Designing a minibinder against flagellar FliJ

The target was FliJ from Sphingomonadales, a helical protein of the bacterial flagellar export machinery. Its site was a long, mostly helical surface where hydrophobic side chains lay among charged and polar ones.

Target sequence: MKTPYDGAMRVQQREIDDVRVAISVQVSQLVQIENNRAEVEAAMEREARIAAGDILFSSHAYVERMCAQRARLREDQAVVDAQLGRLRNKAMAAYSSFKAIESAADSFRTEAERARENAEQAQLDDRSATAFALGRGPVRRRSP

Starting binder sequence: MDKEIQKLREKANKLLDKVNKLSEKVEKSTDGKEKFKLAIKAAQTILELIDTAEEILEKQRKLN

Computed backbone of the complex, before any changes:
Amino acid sequence: MKTPYDGAMRVQQREIDDVRVAISVQVSQLVQIENNRAEVEAAMEREARIAAGDILFSSHAYVERMCAQRARLREDQAVVDAQLGRLRNKAMAAYSSFKAIESAADSFRTEAERARENAEQAQLDDRSATAFALGRGPVRRRSP
Amino acid sequence: MDKEIQKLREKANKLLDKVNKLSEKVEKSTDGKEKFKLAIKAAQTILELIDTAEEILEKQRKLN
């Protein structure tokens, strides 16, 4: 059954889809940043083991570069975390709007169904009354 | 009304509560690795909430 809320529900559907896509992109970025961070941490752990075993093979420039990379990844993570926070707030607002619209559409359908059932029952009563007056048996189950 | 839709609404309410709790943990976390894991979990929970909302919409379309 169509409701006066069908247009609003389509708009809400598109908003939800947009937020889903945006969140999925940010999650993929966070996973990639974490993978890169894990690689840098592993590289630094390997360098620390080498330095502990033989200080002559330690590379200050390499360690400094790895520390700089780690710092950049932390900055990137902070940016993506902030963006995901904004998208989370947008998703919660979109869900609240969806819930309000869905509830209104459901109430409309429920009331329309009651009105139809009432009209159908009244029509059945009229058919029975008409059939009785004309001497015809209506198609019904209450005659046994 | 529809028992399937009511179950989905209850699921959505639980997911919403979980999102709020995870979001608080993300804000309070000072450990970068813990914060990363919580942020991903919060985002995945939001995706589940959105999927649940779309399932409600799909089932309501079938009632029409």

The 64-residue binder engaged the site with two helices. The first ran along target R88, M92, Y95, K99 and E102, while the second stretched from target L30 and E34, past I23 and R20, to M9 and F98. All structures and binding outcomes here were computed, and none was measured. Each variant was built on and compared with the best design so far, called the reference.

1. For A42->W, the predicted binding verdict was neutral. Binder A42, in the second helix, had no steady contact with the target, whereas tryptophan lay against target L84 and R88. The added contact brought no evident benefit, and alanine stayed.

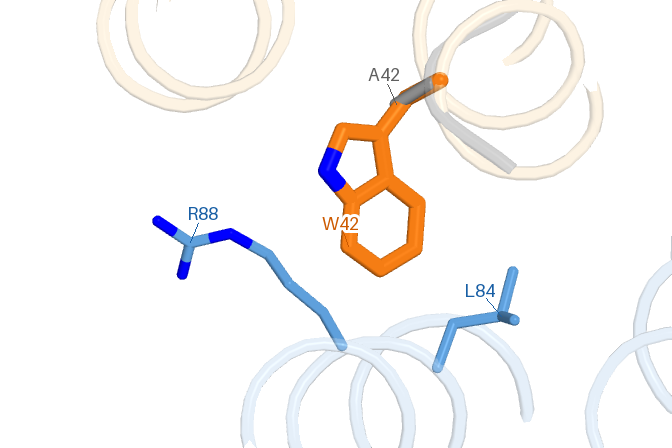
Binder A42->W beside target L84 and R88, with the old side chain gray, the new one orange and target residues blue. Throughout, dashed lines are the polar contacts of just the one model drawn; some don't hold up in repeat predictions, and the text doesn't count them.

2. When F36->V was modeled, the complex was greatly stabilized. Early in the second helix, phenylalanine had touched target L30, E34 and Q77, and valine kept only L30 and E34. Contacts also shifted far along the helix, at binder I50, E54 and L57, so the smaller hydrophobic group may have let the whole helix settle differently. This variant became the reference.

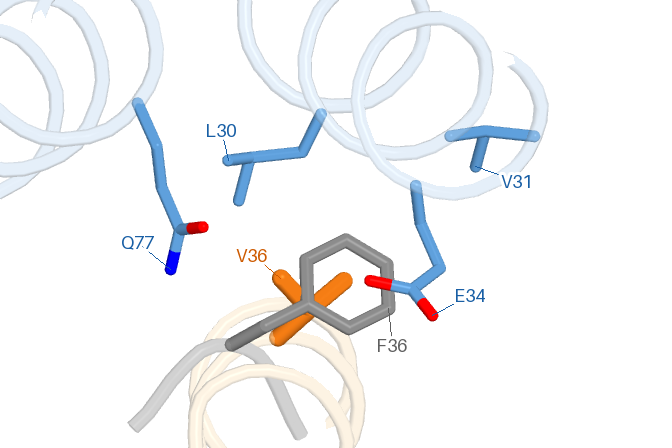
Binder F36->V with target L30, V31, E34 and Q77.

3. Predicted affinity following L49->E fell sharply. Binder L49 had rested against target M92 and Y95, and with glutamate the binder could not be placed reliably. A charge was probably costly to bury against these largely nonpolar side chains. Leucine was retained.

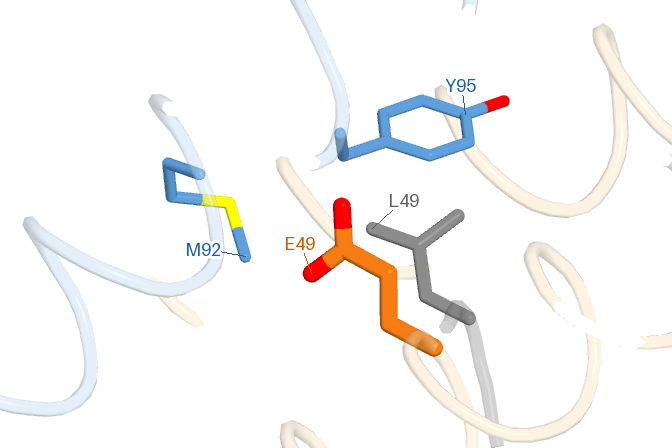
Binder L49->E with target M92 and Y95.

4. For L57->V, the computed verdict was unfavorable. Leucine, late in the second helix, had reached target M9, F98, I101 and E102. Valine reached only M9 and F98, and binder E54 also lost touch with target F98. Its branching next to the backbone may have suited this helical position poorly, and it was dropped.

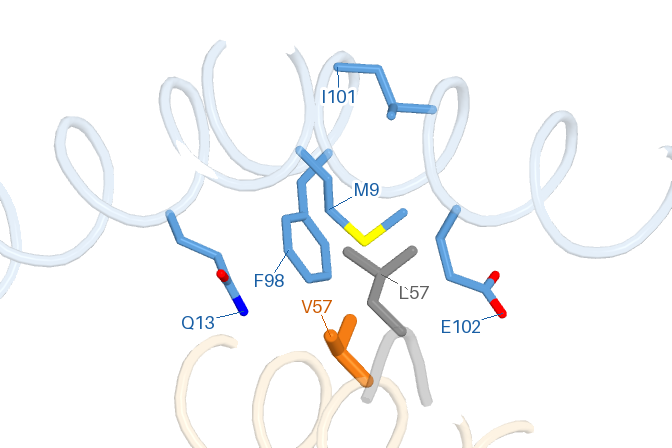
Binder L57->V with target M9, Q13, F98, I101 and E102.

5. With E54->V, the modeled complex was destabilized. Glutamate had formed a salt bridge with target R20, despite lying near the like charge of D17. Valine touched target Q13 and F98 but offered no charge, and binder N64 lost its hydrogen bond to target R109. Removing an apparent repulsion did not pay, and the reference stood.

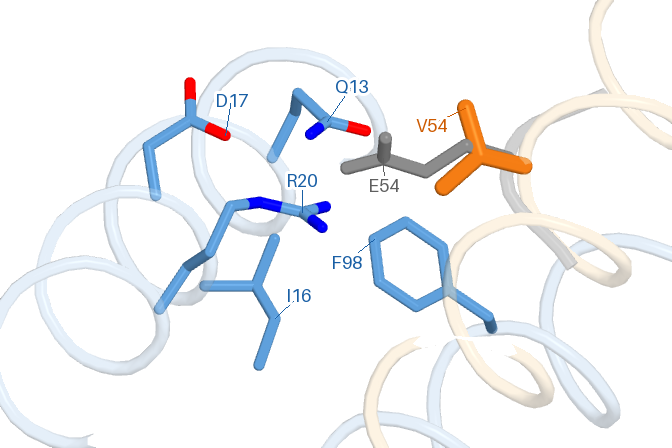
Binder E54->V with target Q13, D17, R20 and F98.

6. Expected affinity after E54->H decreased greatly. Histidine replaced the acid near target R20 with a mostly uncharged ring. No dependable bound arrangement emerged, so there were no new contacts to interpret, and glutamate again stayed.

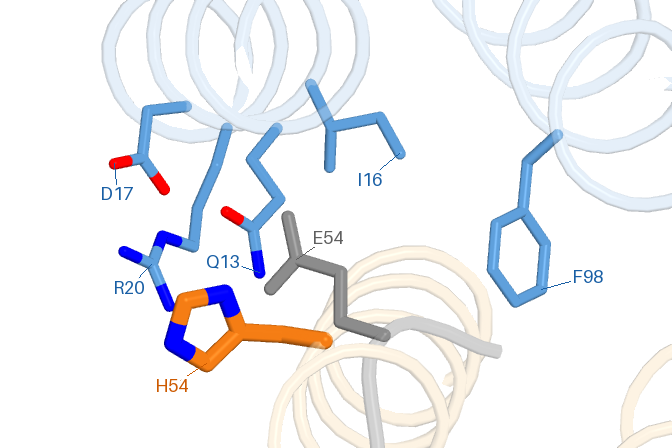
Binder E54->H with target Q13, D17, R20 and F98.

7. For A39->N, the predicted verdict was strongly favorable. Alanine had only grazed target L30, while asparagine lay against L84 and hydrogen-bonded to D81 and R88. An amide can both donate and accept hydrogen bonds, which probably suited a spot between an acid and a base. Nearby, the backbone of binder G32 gained a hydrogen bond to target Q77. The substitution joined V36 in the reference.

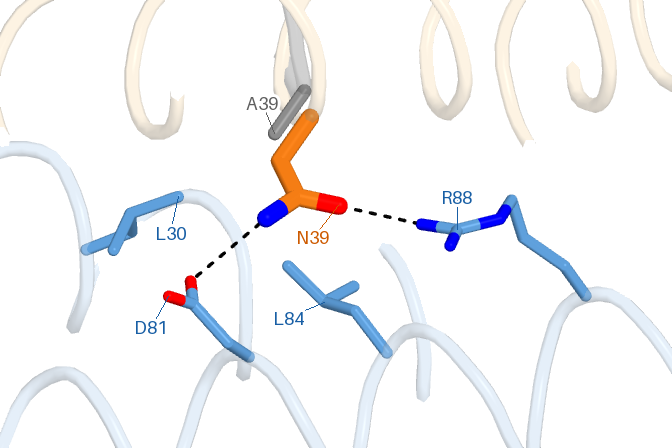
Binder A39->N with target L30, D81, L84 and R88.

8. When G32->D was modeled, the stability of the complex was essentially unaffected. At the start of the second helix, aspartate kept glycine's backbone bond to target Q77 and added a salt bridge to R74. That gain may have been offset by lost packing at binder K35 and N64. Glycine remained.

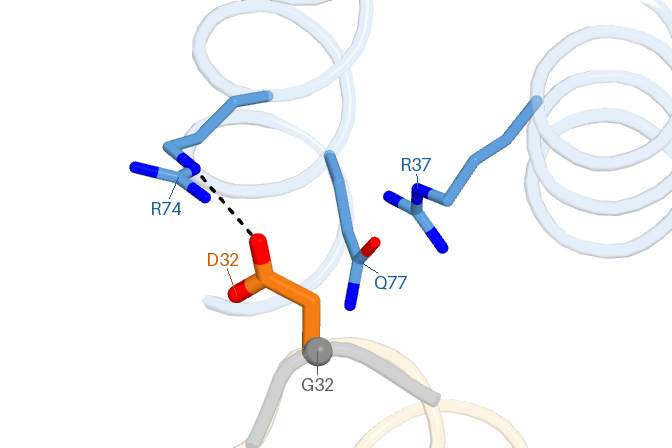
Binder G32->D with target R37, R74 and Q77.

9. Computed affinity following A43->V dropped steeply. Alanine had lightly brushed target I23 and V27, whereas valine pressed on these and on L84 and R88. Binder S23 lost its hydrogen bond to target R88, and binder I50 left target R20. The extra bulk plausibly wedged the partners apart, and the variant was discarded.

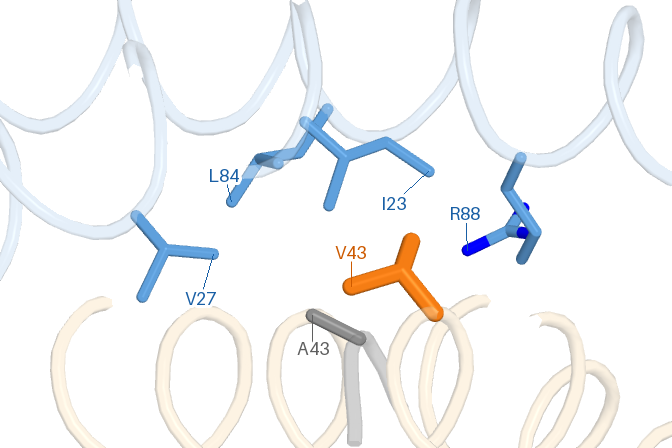
Binder A43->V with target I23, V27, L84 and R88.

10. For L47->F/A53->S, the predicted verdict was favorable. Phenylalanine kept leucine's contacts with target R20 and I23 and extended to S24. Serine stayed against target Y95 and F98, as alanine had, and added a hydrogen bond to Q13. Either could have helped, but neither was tried alone. Both entered the reference.

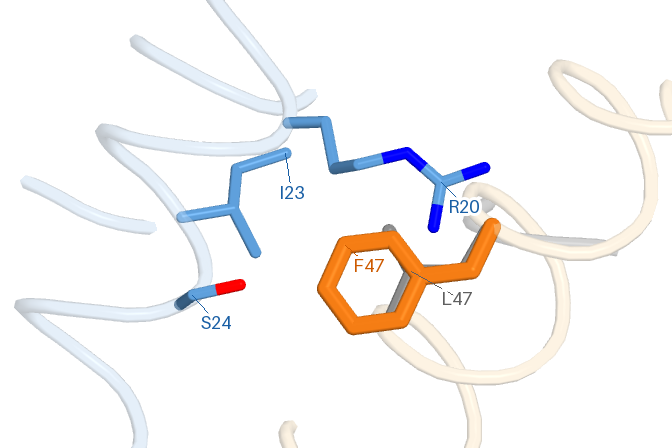
Binder L47->F with target R20, I23 and S24.

11. With E54->M, the modeled complex became less stable. In this reference, glutamate touched target Q13 and no longer bridged to R20, so a broken salt bridge could not be the explanation. Methionine met target Q13 and F98, but binder A12, N13 and L16 lost their hold on target Y95, K99 and M92. Glutamate may have helped position the binder in a way its own contacts did not reveal, and it was kept.

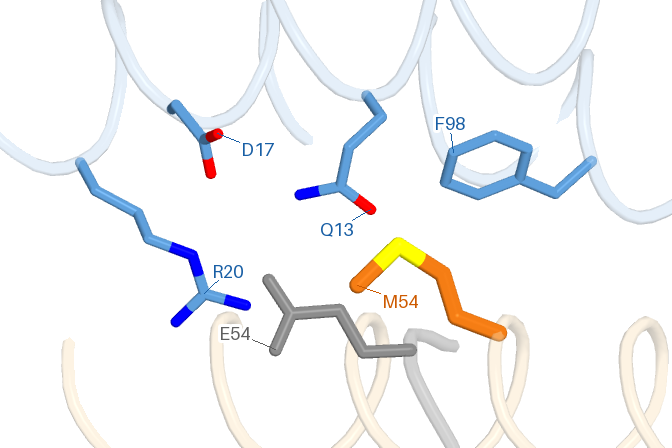
Binder E54->M with target Q13, D17, R20 and F98.

12. Predicted affinity after L57->A/R61->K was roughly maintained. Alanine touched target F98 in place of leucine's M9 and Q13, and neither residue at binder position 61 made steady contact. New contacts from binder I56, L63 and N64 may have compensated. A long side chain at 57 thus seemed dispensable in this setting, but the pair was not adopted.

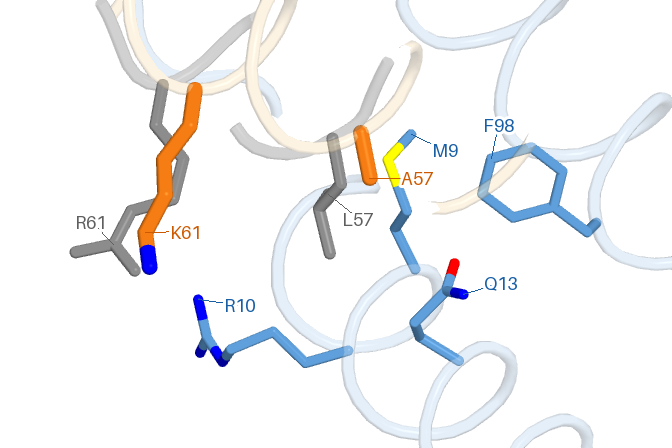
Binder L57->A/R61->K with target M9, R10, Q13 and F98.

13. For A42->Q, the computed verdict was strongly unfavorable. Glutamine leaned on target R88, which alanine had scarcely reached, and the hydrogen bond from binder N39 to that arginine disappeared. Since the larger tryptophan had been tolerated earlier, disturbance of this polar network was a likelier cause than size. The reference was unchanged.

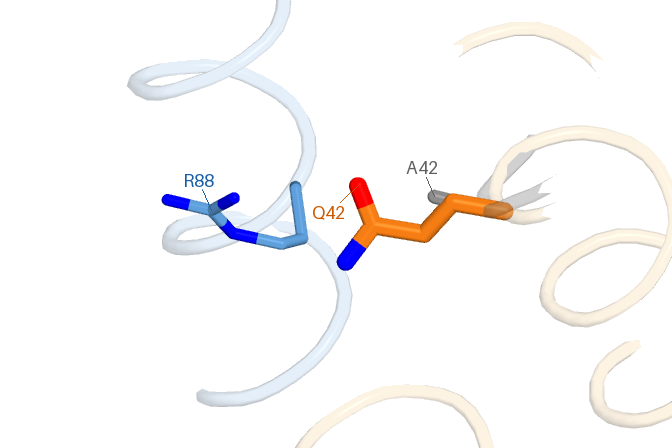
Binder A42->Q with target R88.

14. When I46->F was modeled, the complex was about as stable as before. Midway along the second helix, the ring kept isoleucine's contacts with target I23 and A91 and exchanged R88 for M92, while binder L16 lost contact with that methionine. This looked like an even trade of hydrophobic packing, and isoleucine stayed.

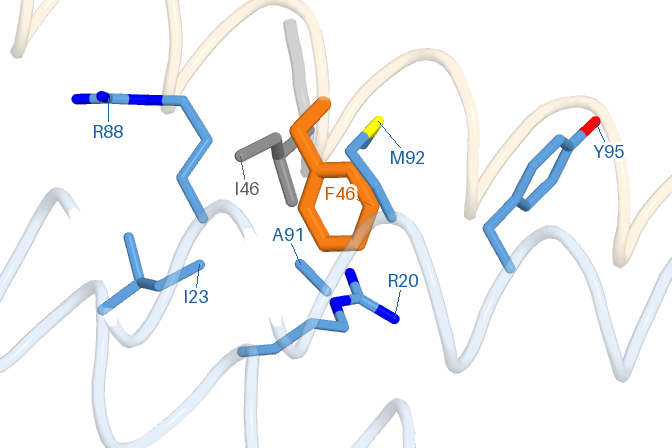
Binder I46->F with target I23, R88, A91 and M92.

15. Expected affinity following A43->E/I46->F decreased greatly. Glutamate pressed on target I23 and V27, which alanine had only skimmed, and hydrogen-bonded to S24. Phenylalanine touched target A91 and M92, and binder S53 lost its bond to target Q13. Because I46->F alone had been neutral, the loss pointed to glutamate, by itself or in combination. As with valine, crowding at 43 was a plausible cause, and the pair was rejected.

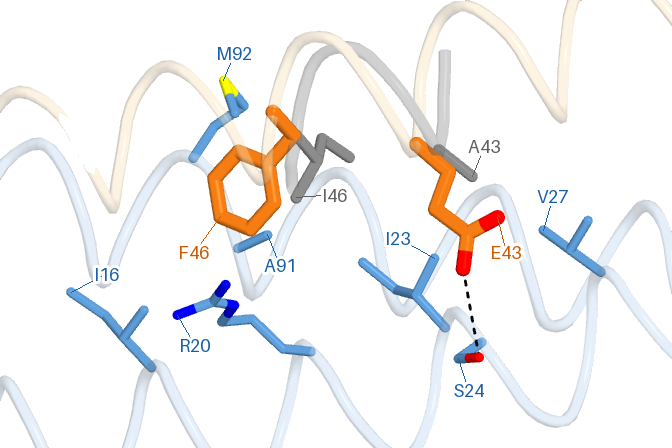
Binder A43->E/I46->F with target I23, S24, V27, A91 and M92.

16. For A42->W, now on the updated reference, the predicted verdict was neutral. Where alanine had just reached target R88, tryptophan lay against both I23 and R88, and binder N39 kept its hydrogen bonds. Lost contacts at binder A12, N13 and L16 may have canceled any gain, and the substitution was not kept.

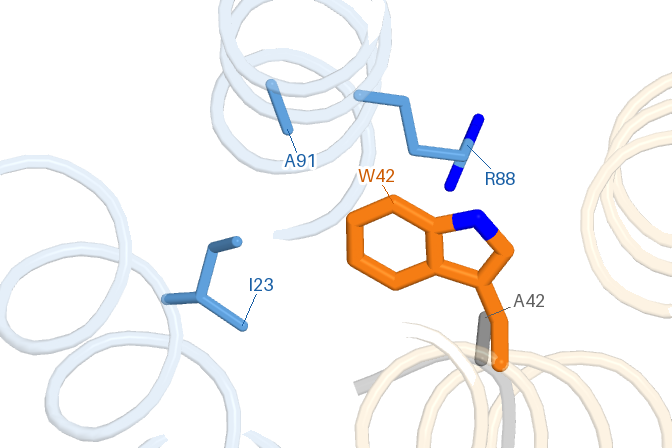
Binder A42->W with target I23, R88 and A91.

The best design overall was variant 10, carrying F36->V/A39->N/L47->F/A53->S. It was predicted to bind far better than the start, with a confidently modeled interface.

Final binder sequence: MDKEIQKLREKANKLLDKVNKLSEKVEKSTDGKEKVKLNIKAAQTIFELIDTSEEILEKQRKLN

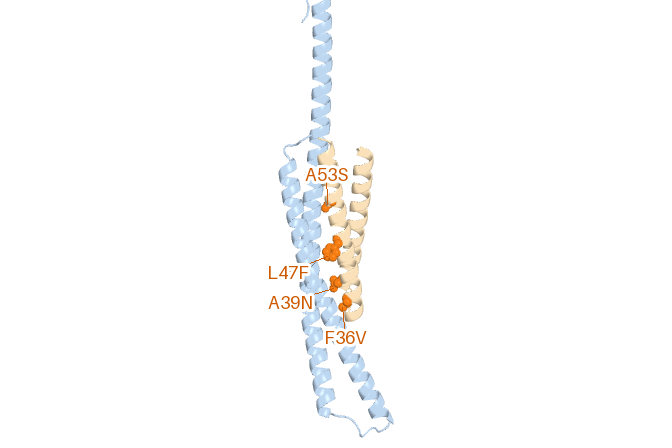
The whole final complex, with the target pale blue, the binder pale orange and side chains that differ from the start as orange spheres.

The predictions favored a binder whose second helix carried most of the interface. It did best with a compact hydrophobic residue at 36, against target L30 and E34, and an amide at 39, linking target D81 and R88. Hydrophobic binder residues at 46, 49 and 50 covered target I23, A91, Y95 and I16, and an aromatic at 47 with a small hydroxyl at 53 was favored as a pair. Salt bridges joined binder D51 to target R20 and binder R9 to target E102 and D106, though neither position was varied.

The predictions also favored keeping binder position 43 small and retaining glutamate at 54 over valine, histidine or methionine. They disfavored an acid at 49, glutamine at 42 and valine at 57. Added contact alone was a poor guide to predicted binding on this target, since a gain at one position often came with losses elsewhere.